The binder covers a patch near the N-terminus of an RNA polymerase sigma factor, a bacterial protein that directs the polymerase to promoters. The patch consists of one face of a short helix, the residues leading into it, and a nearby helix end with the loop that follows. All structures and binding outcomes here are computed predictions, not experimental measurements.

Target sequence: MLSDIVLVTQVAVSGNKRAFDELVRRYQSPIRRFFLSQTMGDEQLSDDLAQDTFIKAYTNITSFRGLASFKTWLMRIAYNVFYDYCRSKKPDQRSEADNEGQEERKMYSLTSSHSPLTSELKIDIYTALALLKPDERTCITLQLIDGYDIVGISKITQMKEGTVKSHLSRGKEKLANYLRENGYDRR

Starting binder, 68 residues: MTAKERRNRRILRQIMAILGRQRRIAEAGNPTPQDKEDAREIKQVIADKLRQNPALRRAFLKAVAAAQ

In silico complex, binder last:
């Protein structure tokens, strides 16, 4: 039951791989969940991005100065990994905007193969997240799923706090409209 | 500068940063029991590393002396 900072010290000072394995065990789930939200449920891609995140954390552990929590530092690496992935995969945004039509989002949500007990909830969550612009989705998930405030989101994403606030406001409005139009707010 | 010397310099910077953080916690005057246990464990990890690496230990002692 060692604190994150003790484990990080063991990794940074001694190269202790077992200490790093414990950090992975602690944070694998929230990192994977972050990527599932950004990829709208693509499990294979999310696992690949999570692996890349932990590899980068290991190779850059000496850059961790403890000014933020280890979780926040790791989330910043995860954000950068996703951002870099998106830049390498999006040469023409006009074509992708045309494919973001309502029918495609509904079809995607209907083909989700997650747990039967939570499949309707997961489908609706990913469908709703698909309505958001990428920066809105990132800010929304960091706040609502991971519990970060505006300052924490700003540290992770390197967005100005005003920009974070704008993305949260716009993203929450889109989610509220989605829930209202689909009857979730009626009851 | 050799690869080993570069690595030792990076480790020394990390050690000095970690010890600075622990000093700020102690000087704030309100360390939790977990903070105290962490400090003890951190110091042991550093002491073990310095014992295993004489060149790093000498650089550490020089850095400590220069800070006084």
């Amino acid at each position: 039951m060692l604190s994150d900072i003790v484990l990080v010290t063991q990794v940074a000072v001694s190269g202790n791989k077992r200490a790093f394995d414990e950090l992975v065990r602690r944070y694998q789930s929230p990192i994977r969940r972050f990527f599932l939200s950004q990829t709208m449920g693509d499990e294979q891609l999310s696992d690949d991005l999570a692996q890349d995140t932990f590899i980068k954390a290991y190779t850059n552990i000496t850059s961790f100065r403890g000014l933020a929590s280890f979780k926040t530092w790791l989330m910043r690496i995860a954000y950068n990994v996703f951002y870099d992935y998106c830049r390498s995969k999006k040469p023409d945004q006009r074509s992708e905007a045309d494919n973001e039509g309502q029918e495609e989002r509904k079809m995607y949500s209907l083909t989700s193969s997650h747990s039967p007990l939570t499949s309707e909830l997961k489908i609706d969550i990913y469908t709703a997240l698909a309505l958001l612009k990428p920066d809105e989705r990132t800010c929304i998930t960091l706040q609502l799923i991971d519990g970060y405030d505006i300052v924490g989101i700003s540290k992770i994403t390197q967005m100005k706090e005003g920009t974070v606030k704008s993305h949260l406001s716009r993203g929450k409005e889109k989610l509220a409209n989605y829930l209202r139009e689909n009857g979730y707010d009626r009851r | 500068m050799t690869a080993k010397e570069r690595r030792n310099r990076r480790i020394l910077r990390q050690i000095m940063a970690i010890l600075g953080r622990q000093r700020r916690i102690a000087e704030a005057g309100n360390p939790t029991p977990q903070d105290k246990e962490d400090a003890r464990e951190i110091k042991q990890v550093i002491a073990d590393k310095l014992r295993q690496n004489p060149a790093l230990r000498r650089a550490f002692l020089k850095a400590v002396a220069a800070a006084q």

Binder helix 2 lies along target S3, V6, T9, Q10 and V13, while helix 1 spans target I5, T9, A12, V13, T62 and G66. Each variant is built on and compared with the working design, the best one so far. Residues belong to the binder unless labelled as the target's.

## Variant 1: E41L

The model evaluates E41L as helping binding. Both glutamate and leucine at this helix 2 position rest against target V6. The contact is the same, so the gain probably comes from giving a hydrophobic valine a nonpolar neighbour in place of a charged one. L41 joins the working design.

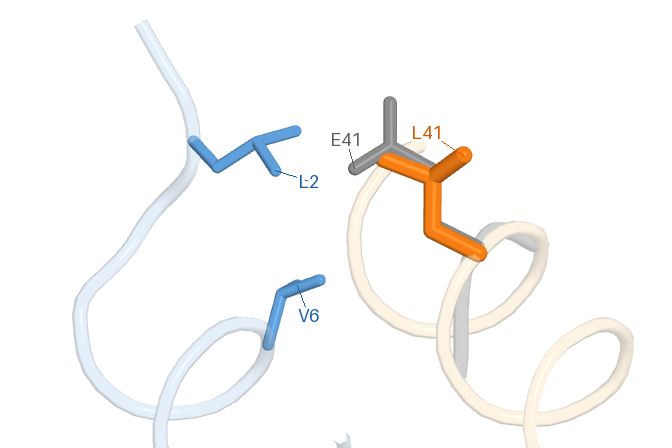
E41L beside target L2 and V6, with the old side chain in gray, the new one in orange and target residues in blue. Dashes in these pictures mark polar contacts in a single prediction; a bond that most other predictions lack is treated as absent in the text.

## Variant 2: Q14A, R21T

Q14A with R21T is predicted to enhance affinity. In helix 1, Q14 lies against target A12 and T62 and hydrogen-bonds to the backbone of target F64, whereas alanine keeps only T62. Position 21 trades its contact with target I5 for a hydrogen bond to the backbone of target R65.

R10 also reaches target T62 and I11 meets target V13, so a smaller residue at 14 may let the helix settle closer. Neither mutation is tested alone, and both are carried forward.

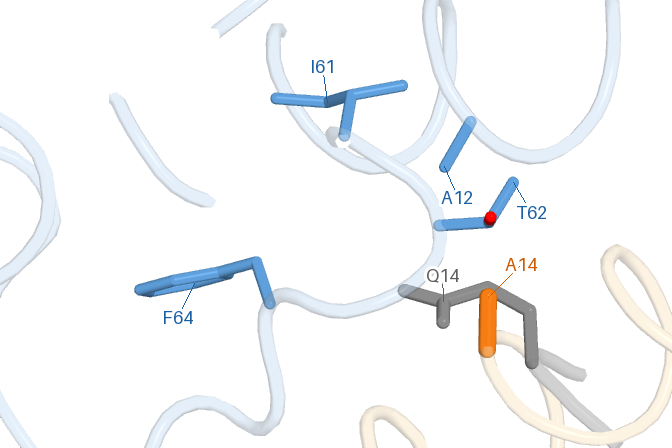
Q14A with target A12, I61, T62 and F64.

## Variant 3: I15Y, L41N

In the model, I15Y with L41N appears to compromise binding severely. In the working design, I15 of helix 1 grazes target V13 and L41 covers target V6. The variant cannot be placed reliably, so its contacts are unknown. Asparagine may undo the nonpolar match at 41, or tyrosine may be too bulky at 15. Both are dropped.

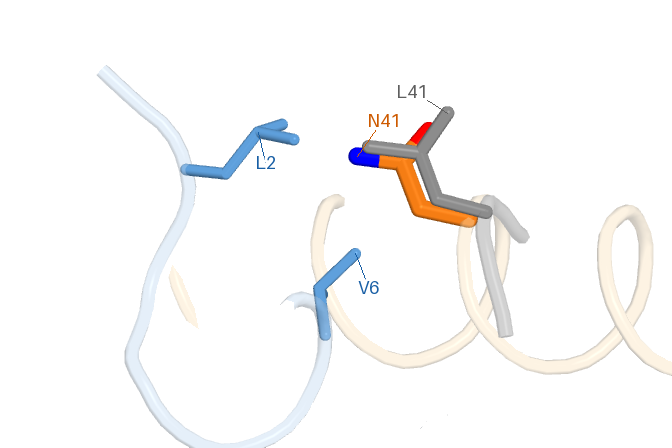
L41N near target L2 and V6.

## Variant 4: P33G

In predicted binding, P33G is neither a gain nor a loss. Neither residue makes a lasting target contact from this spot at the start of helix 2, and any added flexibility seems to matter little. The working design keeps P33.

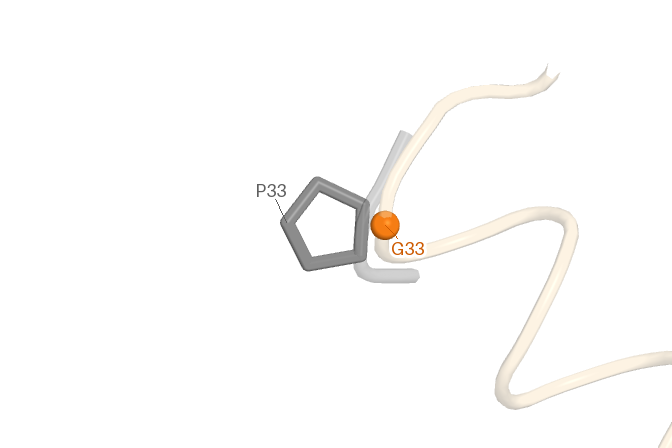
P33G, with no target residue close enough to be drawn.

## Variant 5: I11T, A14L

The pair I11T and A14L hurts computed binding. The smaller, polar threonine loses the contact I11 makes with target V13. Leucine at 14 reaches target A12 and V13 as well as T62, but R10 leaves target T62 and Q34 loses its hydrogen bond to target S3. The larger side chain may wedge the helix outward, though the loss at 11 could equally be responsible. Neither is kept.

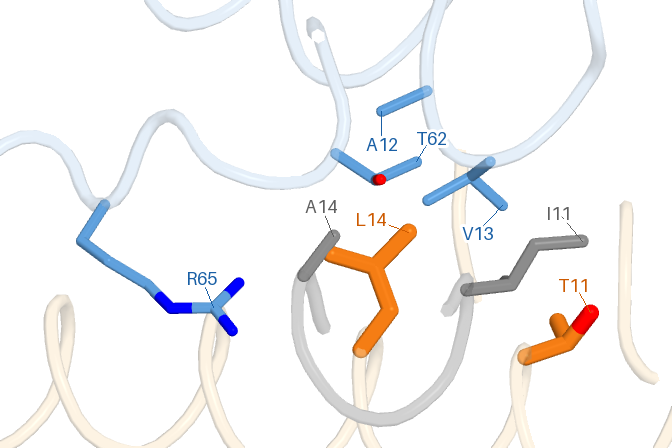
A14L and I11T with target A12, V13, T62 and R65.

## Variant 6: Q34L, K49M

Q34L with K49M is predicted to lower affinity sharply. These positions lie toward opposite ends of helix 2. Leucine cannot replace the hydrogen bond from Q34 to target S3 and makes no stable contact, while methionine rests on target V13 as lysine does. The lost bond is one possible cost, but the pairing leaves the cause open. The working design is unchanged.

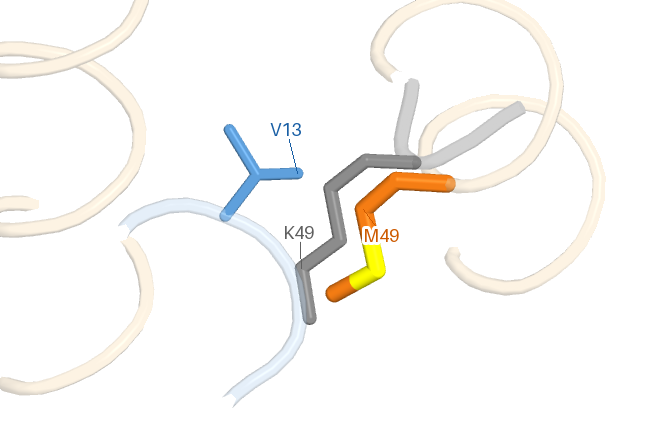
K49M beside target V13.

## Variant 7: R10S, A17S, Q22V, I42K

Together, R10S, A17S, Q22V and I42K appear to weaken modelled binding greatly. Beforehand, R10 meets target T62, A17 meets target R65, Q22 brushes target I5, and I42 sits on target I5, V6 and T9. No dependable placement emerges for the variant. A lysine charge in that largely nonpolar patch is the likeliest culprit, although it is not isolated. All four are discarded.

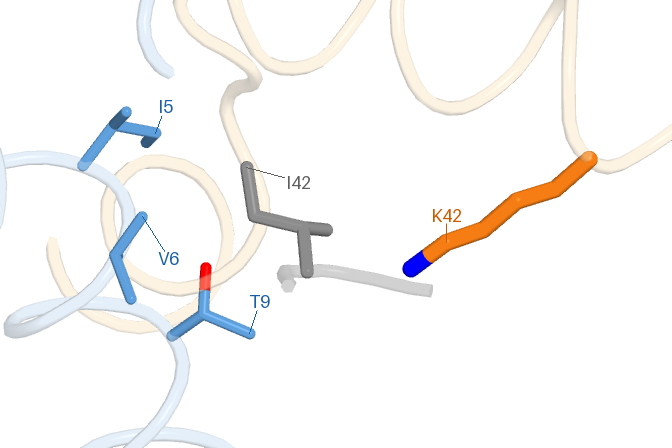
I42K with target I5, V6 and T9, the variant laid onto the earlier design's pose.

## Variant 8: R24K, K49L

R24K with K49L is a large step backward in predicted binding. R24, late in helix 1, skims target G66 and L67, and lysine skims only L67. Leucine at 49 stays on target V13, which gains I15 as a neighbour and loses V45.

These small shifts do not explain so large a drop. As in variant 6, a hydrophobic residue at 49 accompanies the loss, but again alongside another mutation. Neither change is retained.

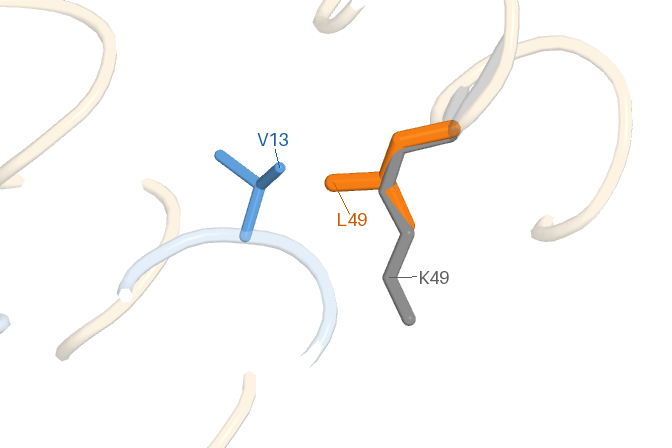
K49L beside target V13.

## Variant 9: R10Q, R13G, A14G, I15L

The combination of R10Q, R13G, A14G and I15L hurts predicted binding badly. Q10 holds the contact with target T62, but G14 now hardly reaches it. G13 comes faintly into contact with target R65, and L15 sits more firmly on target V13 than isoleucine does. Elsewhere, T21 meets target G66, K49 hydrogen-bonds to the backbone of target V13, and V45 leaves that valine.

Adjacent glycines may destabilise helix 1, and losing the methyl at 14 may leave a gap. The set is not carried forward.

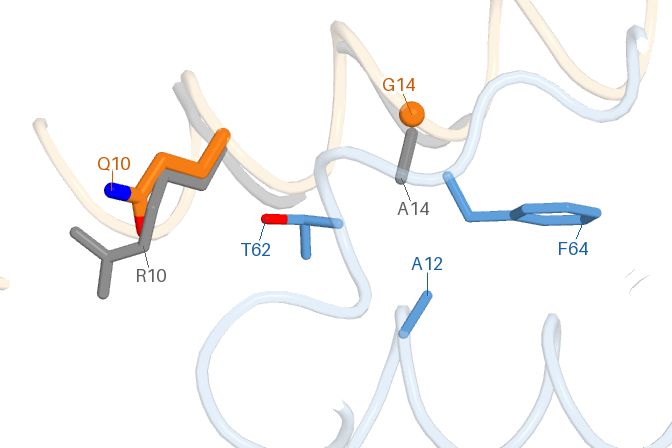
R10Q and A14G with target A12, T62 and F64.

## Variant 10: I11F

I11F is computed to lower affinity. Phenylalanine touches target V13 just as isoleucine does, but V45 loses its contact there. The ring may crowd the region where both binder helices meet this valine. I11 stays.

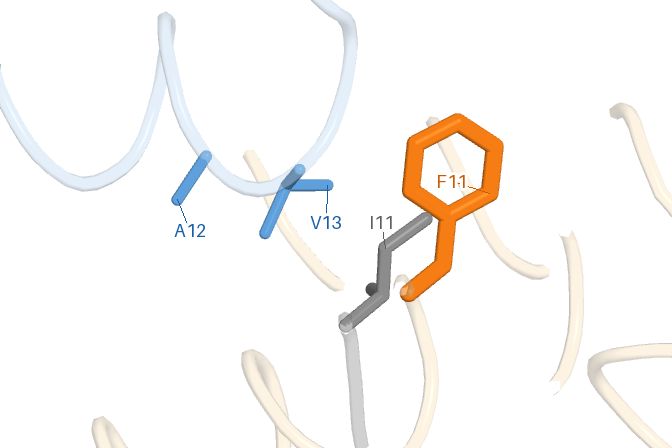
I11F with target A12 and V13.

## Variant 11: R13G, T21R, V45I, R57K

In the model, R13G, T21R, V45I and R57K together appear to boost binding. R13 has no steady contact, whereas G13 hydrogen-bonds through its backbone to target R65. The restored R21 gives up threonine's hydrogen bond and lies against target I5 and G66. I45 covers target T9, Q10 and V13 as valine does, with an extra carbon that may fill the space better. Position 57, in helix 3, stays clear of the target.

I15 takes over from I11 on target V13, I42 leaves target V6, and the bond from Q34 to target S3 is lost, so that bond seems dispensable here. No single mutation can be credited, especially as G13 also appears in variant 9. All four enter the working design.

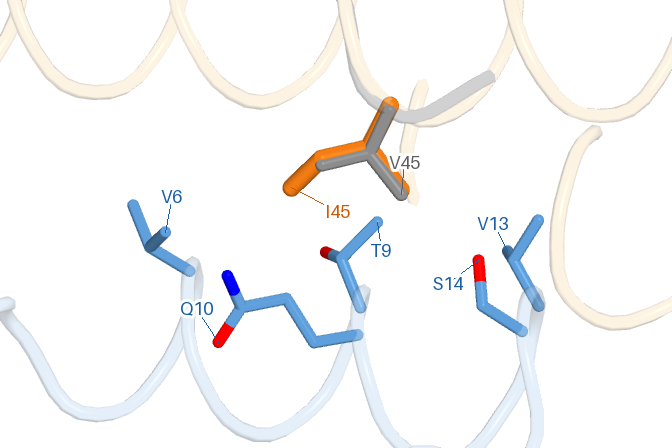
V45I with target V6, T9, Q10, V13 and S14.

## Variant 12: I15V, R21Y, Q34D, I45H

For predicted binding, I15V, R21Y, Q34D and I45H amount to a major step backward. The shorter V15 only grazes target V13, Y21 keeps arginine's partners, and D34 loses a faint contact with target S3. H45 keeps isoleucine's partners and adds a hydrogen bond to target S14. I42 regains target V6, but G13 loses its bond to target R65.

The new hydrogen bond may not repay weaker nonpolar packing around target V13. The variant is set aside.

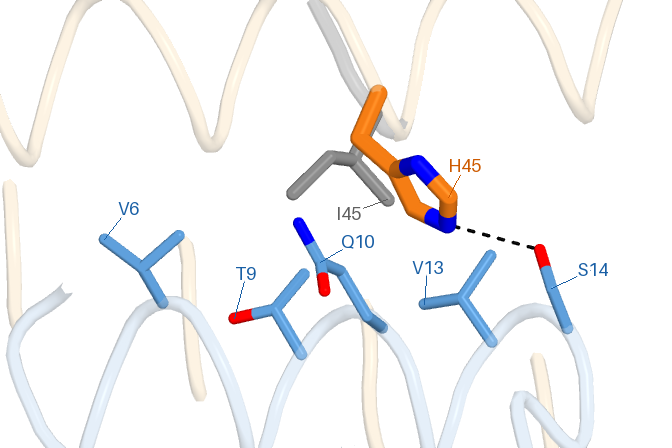
I45H with target V6, T9, Q10, V13 and S14.

## Variant 13: A14E, R24Q

The model evaluates A14E with R24Q as very harmful to binding. Glutamate touches target A12 in addition to T62, while Q24 retains only L67 of arginine's light contacts with target R65, G66 and L67. R10 leaves target T62, and both G13 and A17 lose target R65, which R21 picks up. A longer, charged residue at 14 plausibly pushes this stretch of helix away, though R24Q may contribute. Both are dropped.

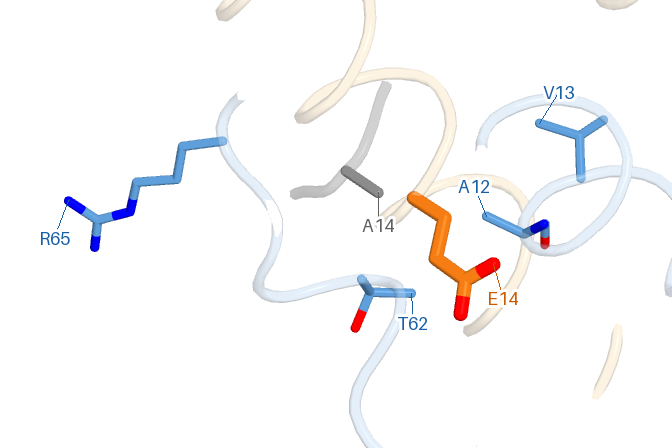
A14E with target A12, V13, T62 and R65.

## Variant 14: I18S, Q22V

I18S with Q22V is predicted to lower affinity. In helix 1, serine replaces the packing of I18 against target T9 with a hydrogen bond, and V22 loses a light contact with target I5. I11 returns to target V13, while R21 leaves target G66. Covering the threonine may be worth more than bonding to its hydroxyl. The working design keeps I18 and Q22.

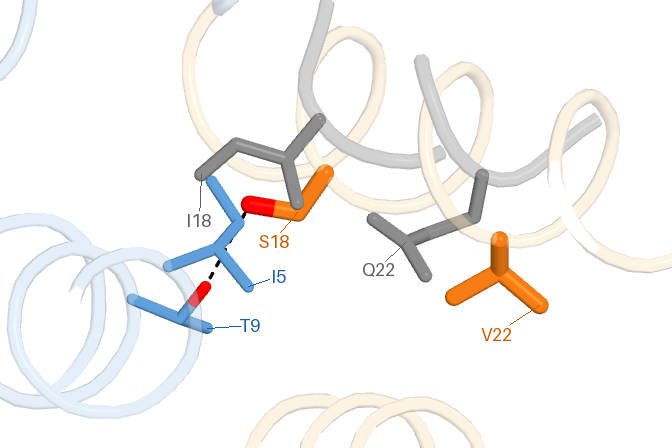
I18S and Q22V with target I5 and T9.

## Variant 15: G13M, A14I, I45E, I46N

G13M, A14I, I45E and I46N together appear to compromise computed binding heavily. In the working design, G13 and A14 meet target R65 and T62, I45 covers target T9, Q10 and V13, and I46 lies at the fringe of T9 and V13. The model finds no convincing arrangement for the variant. Added bulk on helix 1 and polar groups on the nonpolar face of helix 2 could each be responsible. None is kept.

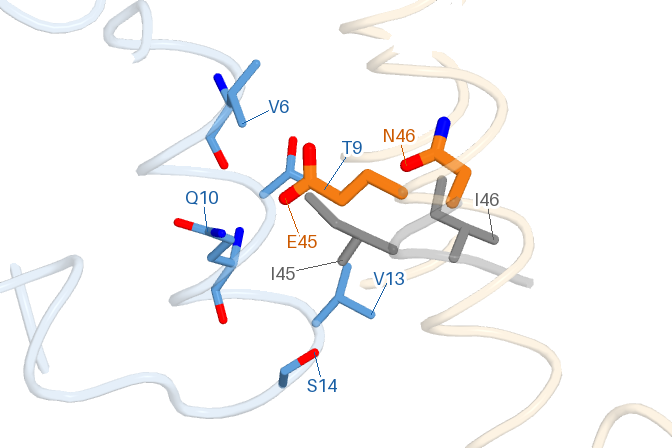
I45E and I46N with target V6, T9, Q10, V13 and S14, the variant laid onto the earlier design's pose.

## Variant 16: A59L

A59L leaves predicted binding about level with the working design. Neither side chain engages the target from helix 3, which probably explains the indifference. A59 remains.

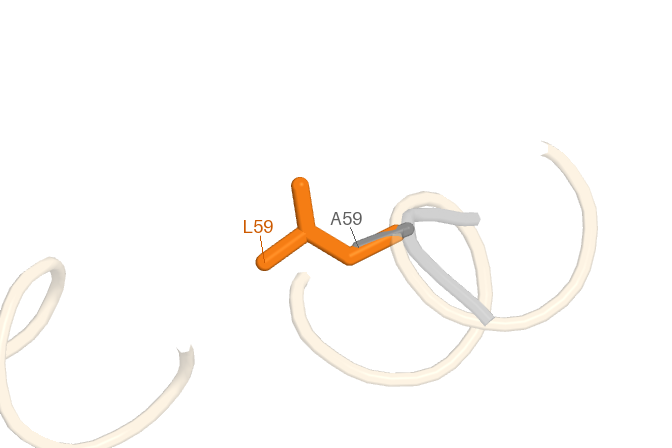
A59L, with no target residue near enough to be drawn.

## Variant 17: K49E

K49E neither helps nor hurts modelled binding. Glutamate rests on target V13 as lysine does, and I11 also gains contact there. The sign of the charge seems unimportant, perhaps because the side chain's stem meets the valine while its tip stays in water. That would fit the losses with methionine and leucine, without proving that they caused them. K49 is retained.

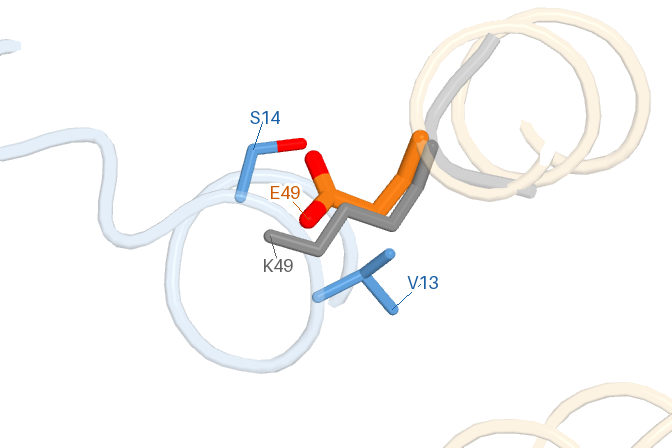
K49E with target V13 and S14.

## Variant 18: A14S, R21P

A14S with R21P is predicted to lower affinity steeply. Serine stays on target T62, but proline gives up arginine's packing against target I5 and G66 and only skims target R65, G66 and L67. The binder shifts, G13 loses its bond to target R65, and I15 leaves target V13. Proline lacks the amide hydrogen a helix needs and may distort helix 1, though the serine's share is unknown. Neither is adopted.

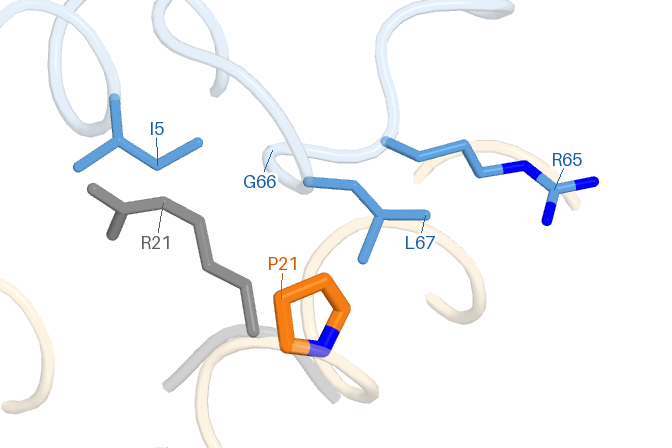
R21P with target I5, R65, G66 and L67.

## The resulting design

The best design is variant 11, which differs from the start by R13G, Q14A, E41L, V45I and R57K. Its predicted binding is far better than the starting binder's, and its interface is modelled with confidence.

Final sequence: MTAKERRNRRILGAIMAILGRQRRIAEAGNPTPQDKEDARLIKQIIADKLRQNPALKRAFLKAVAAAQ

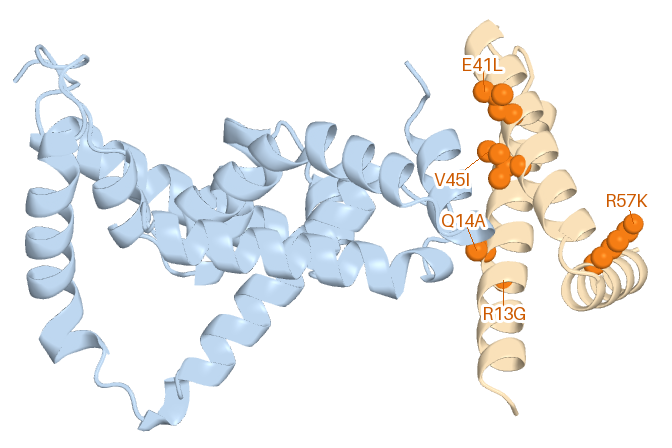
The whole final complex, with the target in pale blue, the binder in pale orange and the side chains that differ from the start as orange spheres.

## What the target wants

The predictions favor aliphatic side chains along the target's N-terminal helix: L41 on target V6, I42 on target I5 and T9, I18 on target T9, I45 across target T9, Q10 and V13, and I15 on target V13. Leucine at 41 is the best-supported choice because it is tested alone. At the edges, D38 hydrogen-bonds to target S3, though it is never varied, and position 49 accepts a long side chain of either charge.

Opposite target T62 and R65, the model favors a close approach by the small residues G13, A14 and A17, flanked by R10 and R21. Every variant that replaces A14, whether with something larger, smaller or more polar, fares worse, although each carries other mutations too.

The predictions argue against phenylalanine at 11. Less directly, they disfavor polar or charged replacements at 18, 41, 42 and 45, hydrophobic ones at 49, and proline or consecutive glycines within helix 1. An added hydrogen bond does not guarantee a predicted gain, and the single mutations away from the interface, at 33 and 59, make little difference.